# Swaps in a nanobody against an Smr/MutS family protein

The site on this Smr/MutS family protein, from a Chitinophagaceae bacterium, posed a mixed chemical problem. A strand lay beside a helix, with greasy side chains interspersed among lysines and aspartates. A binder had to cover the nonpolar surface without stranding those charges or the strand's backbone groups. All structures and outcomes here came from prediction, and none from experiment.

Target sequence: MGKIKIDLHDIYNNSRAIESVLQQAFNDAIAKKIKEIEIIPGKGSGQLKKKVQRFLQRPDIKKQYHRIENDAKNFGRLFVYFKF

Starting nanobody: QVQLVESGGGLVQAGGSLRLACIASGRTLSDYSVAWFRQAPGKEREFVAAIIWGSGSTYYGESVKGRFTISRDNAKNTVYLQMNRLKPEDTAVYFCAAIRDIIYGSGRYADYAFWGQGTQVTVSS

Numbering is sequential along each chain rather than by an antibody scheme. In the starting model, the nanobody's CDR3 loop ran along the target strand from Lys3 to Asp7. Each mutant was built on the running best and compared with it.

## I52V/I99T

Neither Ile52 in the binder's CDR2 nor Ile99 in its CDR3 had a steady target contact. Computed binding went up, and this mutant became the running best. The smaller replacements also stayed off the target, while binder Trp53 gained packing on target Lys32 and binder Arg108 lost packing on target His9. The benefit may have come indirectly, through loop positioning.

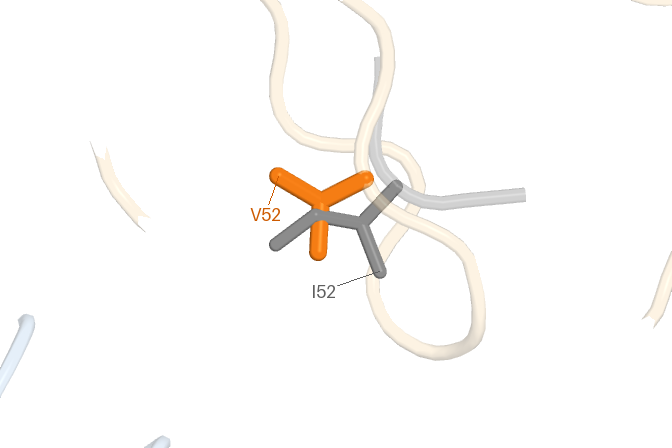
The I52V swap, with the old side chain gray and the new one orange; target residues, blue in these close-ups, are too distant to appear. In every panel, a dashed line is a polar contact in that particular model; some don't hold up in repeat predictions, and the text doesn't count them.

## R100K/G105L

In CDR3, Arg100 only grazed target Gly2, and Gly105 grazed target Asp7. The pair was predicted to be severely damaging. No reliable pose emerged. Lysine preserved the charge, so suspicion fell on leucine, which may have lacked glycine's flexibility or the room to fit.

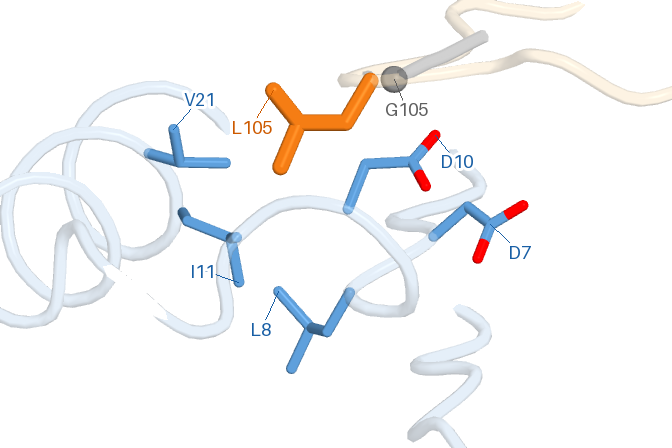
G105L with target Asp7, Leu8, Asp10, Ile11 and Val21.

## S55T/I102H

Ser55 in CDR2 brushed target Gln24. Ile102 in CDR3 made backbone hydrogen bonds with target Lys3 and Lys5 and packed on Ile4 and Asp28. Computed binding went down. Thr55 had no steady contact, but His102 kept the backbone bonds, packed on target Ile4 and Ile34, and hydrogen-bonded to Asp28. Binder Tyr104 traded packing on target Val21 for Asp28. A polar ring may have suited this greasy spot less well than isoleucine.

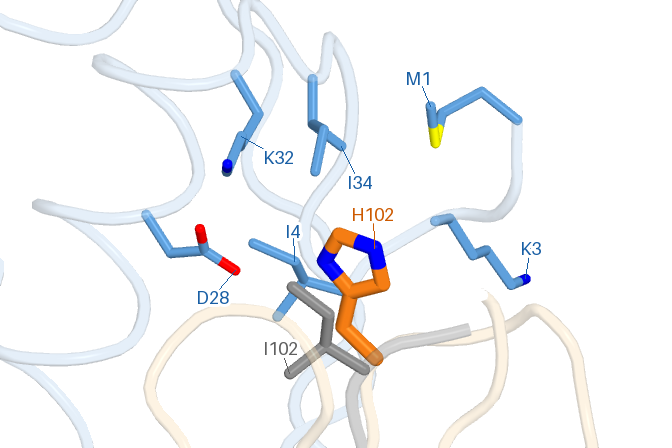
I102H with target Lys3, Ile4, Asp28, Lys32 and Ile34.

## R100D/G105L

These swaps reversed the charge of binder Arg100, at the edge of target Gly2, and enlarged Gly105, beside target Asp7. Computed binding fell sharply, and the complex could not be modelled with confidence. The same result with either charge at position 100 pointed toward the shared leucine, though it was never tested alone.

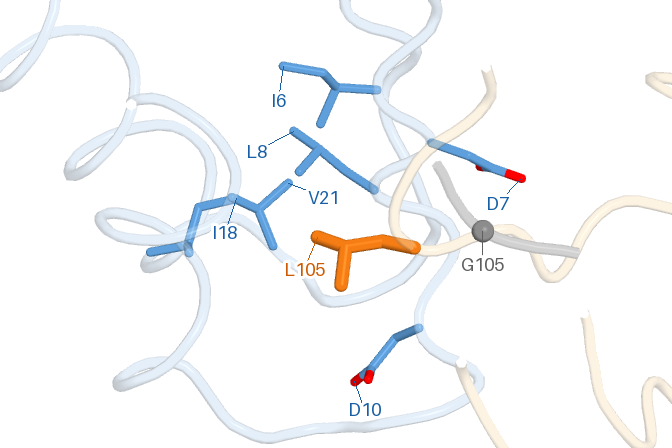
G105L with target Ile6, Asp7, Leu8, Asp10, Ile18 and Val21.

## D101E/I102P

Binder Asp101 hydrogen-bonded to the backbone of target Lys3 and formed a salt bridge with Lys5, whose backbone, like that of Lys3, also paired with binder Ile102. The mutant was predicted to be damaging. Glu101 kept only the salt bridge. Pro102, lacking a backbone NH, still packed on target Ile4 and bonded to Lys5, but not to Lys3. Losing both bonds to Lys3 probably outweighed new ones from binder Ser55 and Tyr59 to target Asp28 and Gln24.

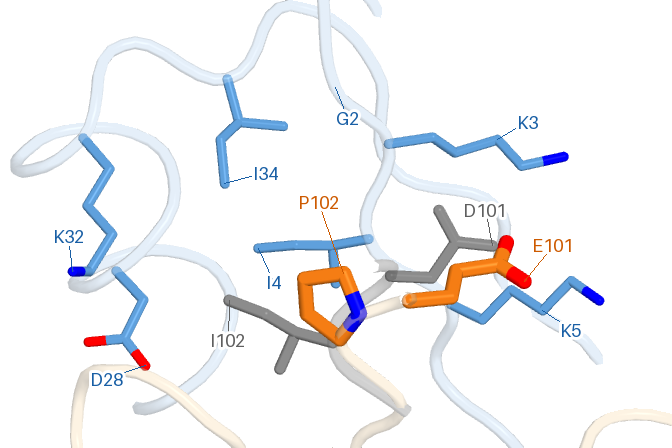
I102P and D101E with target Lys3, Ile4, Lys5, Asp28 and Lys32.

## Y104P/D111E

Tyr104 in CDR3 packed on target Ile4, Ile6, Val21, Gln24 and Ala25, paired its backbone with Lys5 and Asp7, and hydrogen-bonded to Asp28. Binder Asp111 formed a salt bridge with target Lys5. A large drop in computed binding followed, with no dependable pose. Proline removed both the aromatic ring and a backbone donor, a likelier cause than the longer acid.

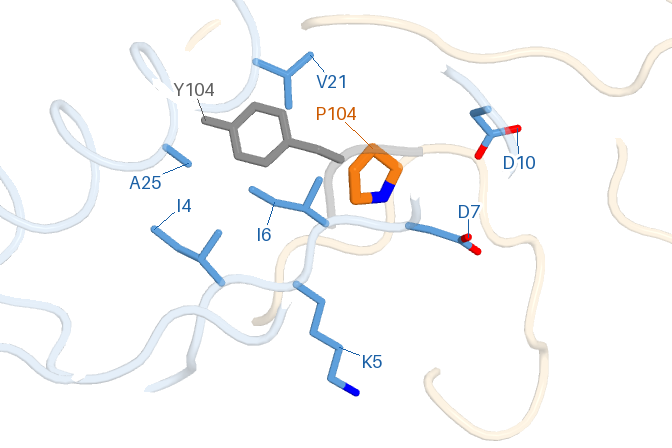
Y104P laid onto the earlier design's pose, with target Ile4, Lys5, Ile6, Asp7, Val21 and Ala25.

## R100Y/S106G

Binder Arg100 lay lightly against target Gly2, and Ser106 in CDR3 hydrogen-bonded to target Asp10. Computed binding declined. Tyr100 was as peripheral as the arginine, while Gly106 had no steady contact. Removing the serine hydroxyl plausibly cost a polar attachment and loosened the loop.

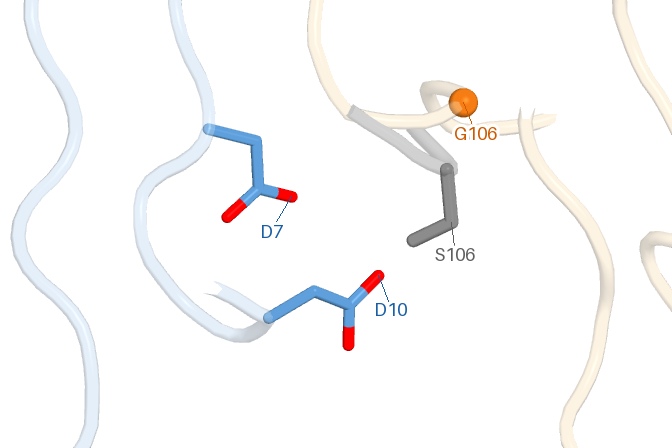
S106G with target Asp7 and Asp10.

## I103L/Y104H

Binder Ile103 scarcely reached target Lys5, whereas Tyr104 lay between the target's strand and helix. The prediction was strongly damaging, and no trustworthy pose was found. Histidine, smaller and more polar, probably could not both cover the nonpolar patch and reach target Asp28.

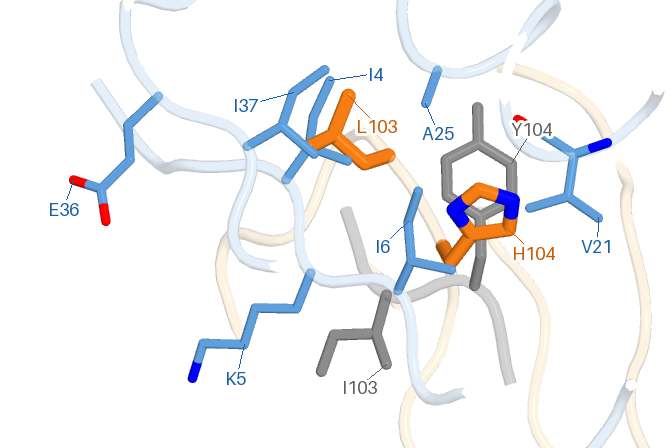
Y104H and I103L laid onto the earlier design's pose, with target Ile4, Lys5, Ile6, Val21 and Ala25.

## Y59R/S106L

Tyr59 in CDR2 skimmed target Val21, and binder Ser106 bonded to target Asp10. Together the swaps were predicted to be damaging. Arg59 made no steady contact, and Leu106 packed on target Asp10. Putting hydrocarbon against a carboxylate in place of a hydrogen bond was probably a poor exchange.

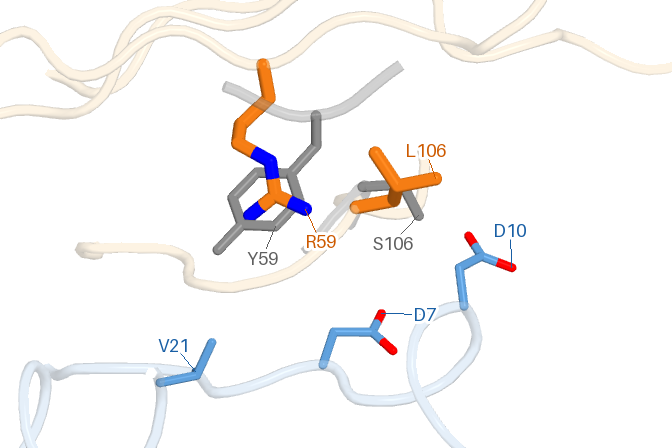
S106L and Y59R with target Asp7, Asp10 and Val21.

## D101E/Y104S

Binder Asp101 held target Lys3 and Lys5, and Tyr104 spanned the patch around target Ile6 and Val21. Computed binding plunged, leaving no confident placement. Because Glu101 had allowed a pose earlier, serine was the stronger suspect: it offered a hydroxyl without the ring's bulk or reach.

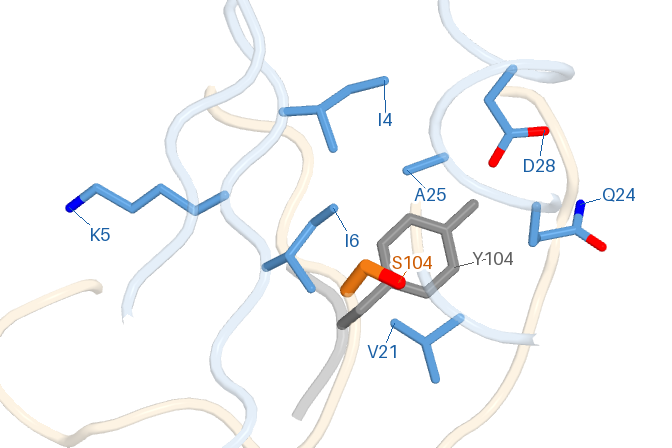
Y104S with target Ile4, Ile6, Val21, Gln24, Ala25 and Asp28.

## G54W/I103L

Gly54 in CDR2 and Ile103 in CDR3 made glancing contact with target Lys32 and Lys5, respectively. Computed binding went down. Each replacement packed on its lysine, so the contacts did not explain the loss. The surviving pose did suggest that histidine had been the main problem in I103L/Y104H.

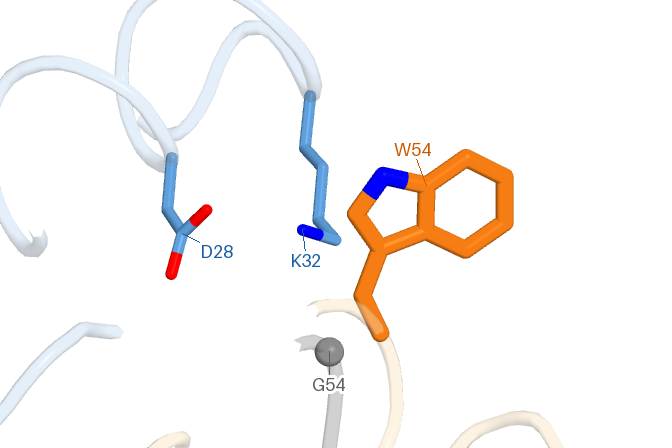
G54W with target Asp28 and Lys32.

## W53L/Y109A

Trp53 in CDR2 packed on target Lys32, while Tyr109 in CDR3 had no steady contact. This pair was predicted to be advantageous and joined I52V/I99T in the running best. Neither new residue touched the target steadily, but binder Ser106 gained a hydrogen bond to target His9, and binder Arg108 packed on that histidine again. Trimming the aromatics may have let CDR3 settle more closely, though neither swap could be credited alone.

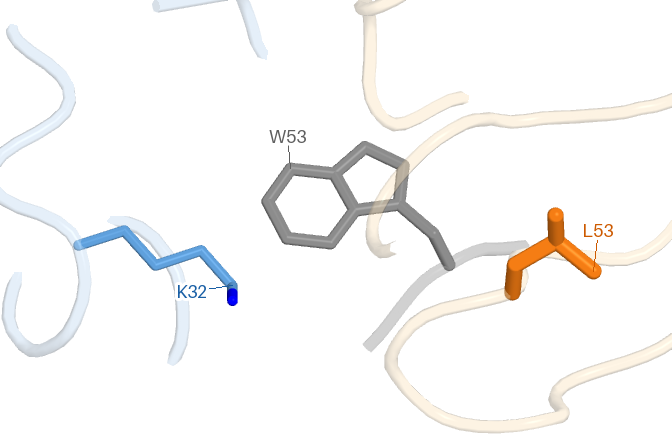
W53L with target Lys32.

## D31E/S106L

Asp31 in CDR1 brushed target Lys32. Binder Ser106 now hydrogen-bonded to target His9 and to the backbone of Asp7, partly through its own backbone. Computed binding dropped steeply. Glu31 had no steady contact, and Leu106 merely packed on target Asp10. Losing the serine's polar network was the likely cost.

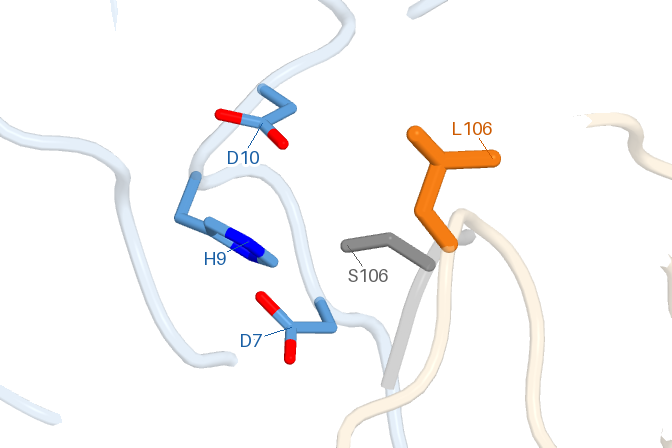
S106L with target Asp7, His9 and Asp10.

## D31M/S106N

These swaps replaced binder Asp31, marginally touching target Lys32, and Ser106, bonded to target Asp7 and His9. They were predicted to be highly damaging. Met31 made no steady contact. Asn106 bonded to target His9 through its backbone and also to Asp10, but lost Asp7. Polarity alone seemed insufficient, and serine's short reach probably mattered.

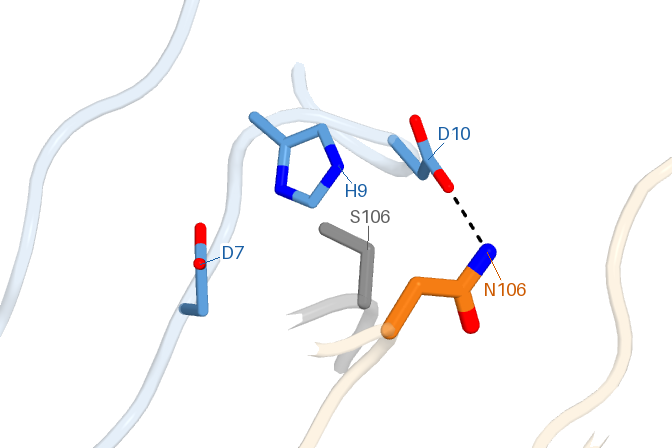
S106N with target Asp7, His9 and Asp10.

## I102Y/G107A

Binder Ile102 paired with the target strand and packed on Ile4 and Lys32; Gly107 in CDR3 grazed target Asp7 and His9. Computed binding went far down. Tyr102 kept the backbone bonds and Ile4 contact, trading target Lys32 for Ile34, and Ala107 grazed only His9. Binder Tyr59, Ile103 and Tyr104 even gained packing. The contacts left the loss unexplained, though either larger residue might have strained the loop.

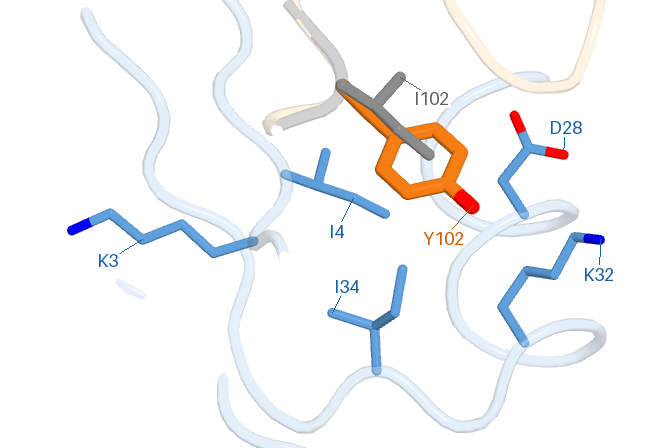
I102Y with target Lys3, Ile4, Asp28, Lys32 and Ile34.

## I103D/R108Y

Binder Ile103 lightly touched target Lys5, while Arg108 formed a salt bridge with target Asp7 and packed on His9. The mutant was predicted to be very damaging, with no credible pose. Tyrosine could not supply the salt bridge, and aspartate, a poor strand former, may have unsettled the neighboring backbone pairing.

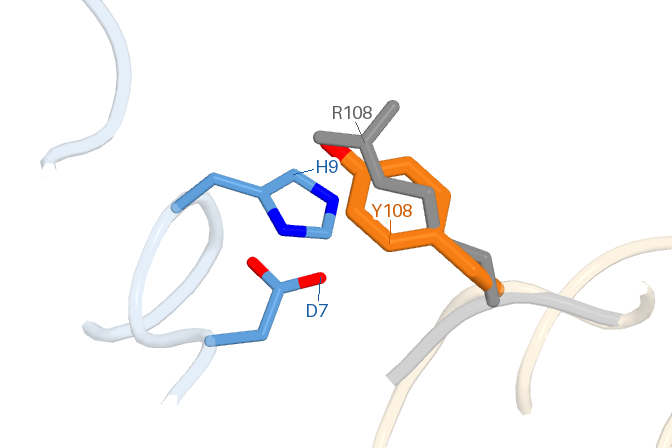
R108Y laid onto the earlier design's pose, with target Asp7 and His9.

## T99I/R100T

Binder Thr99, which had no steady contact, reverted to isoleucine, and Arg100, skimming target Gly2, became threonine. Computed binding fell a long way. Contacts at both positions were unchanged, but binder Ser106 lost its bond to target His9. As with I52V/I99T, this end of CDR3 seemed to act indirectly.

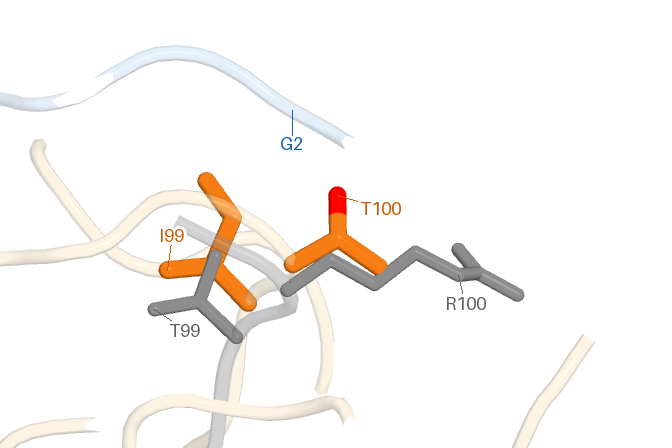
R100T and T99I with target Gly2.

## S106G/G107D

Binder Ser106 bonded to target Asp7 and His9, both of which Gly107 brushed. The predicted damage was large. Both replacements only grazed target Asp7, although binder Ile103 gained packing on target Lys5. The missing hydrogen bonds, perhaps compounded by one acid approaching another, offered a likely reason.

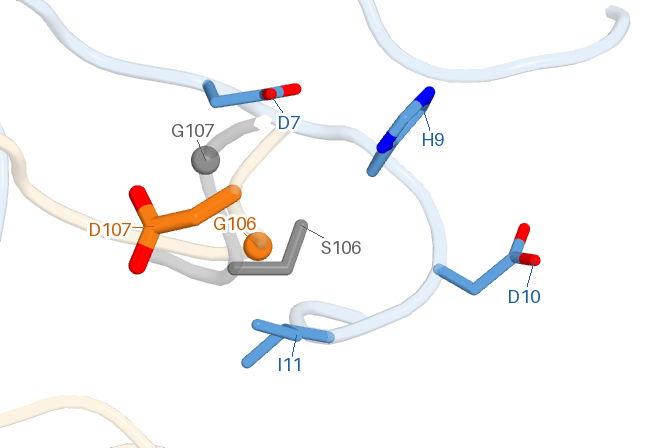
S106G and G107D with target Asp7, His9, Asp10 and Ile11.

## I103Y/Y104D

Binder Ile103 just reached target Lys5, and Tyr104 covered the nonpolar patch while bonding to target Asp28. Computed binding collapsed, and no pose could be trusted. Aspartate at 104 would have put a charge among greasy residues and near another acid, which probably outweighed any benefit from the adjacent ring.

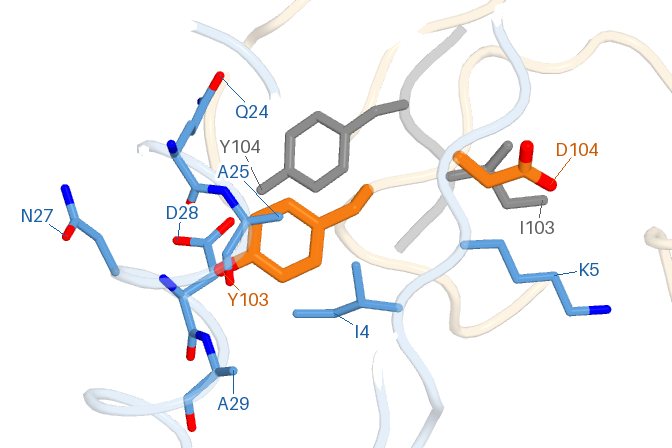
Y104D and I103Y laid onto the earlier design's pose, with target Ile4, Lys5, Gln24, Ala25 and Asp28.

## What the predictions favored

The overall best carried I52V/W53L/I99T/Y109A. Its computed binding was far above the start's, and its interface was modelled with moderate confidence.

Final nanobody: QVQLVESGGGLVQAGGSLRLACIASGRTLSDYSVAWFRQAPGKEREFVAAIVLGSGSTYYGESVKGRFTISRDNAKNTVYLQMNRLKPEDTAVYFCAATRDIIYGSGRAADYAFWGQGTQVTVSS

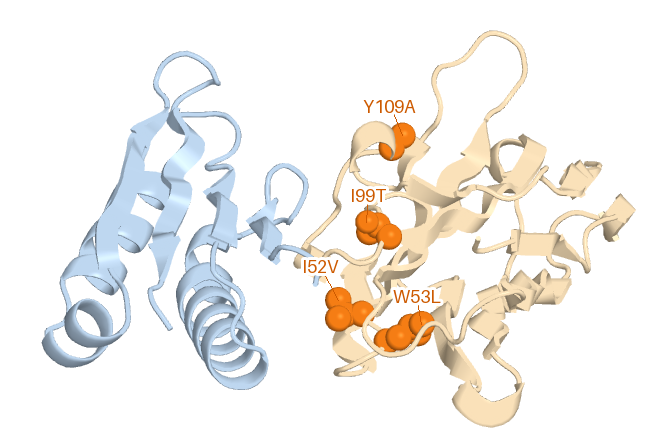
The final complex, with the target pale blue, the binder pale orange and side chains that differ from the start as orange spheres.

Because swaps came in pairs, preferences at single positions remained inferences. The predictions favored a CDR3 paired with the target strand through the backbones of Ile102, Tyr104 and Ser106. Binder position 104 called for a large ring over target Ile4, Ile6, Val21 and Ala25, with a hydroxyl reaching Asp28. Position 102 suited a branched aliphatic side chain against target Ile4, and 106 a small hydroxyl near target Asp7 and His9.

Around this core, the favored design matched charges: binder Asp101 and Asp111 met target Lys5, and binder Arg108 met target Asp7. In CDR2, Ser57 bonded to target Gln24 and Tyr59 packed on target Ile11. The gains came from smaller side chains at binder positions 52, 53, 99 and 109, none in steady contact afterward.

The predictions argued against proline in the paired stretch, enlarging binder Gly105 or Gly107, replacing Tyr104 or Ser106, and adding bulk merely to touch more of the target.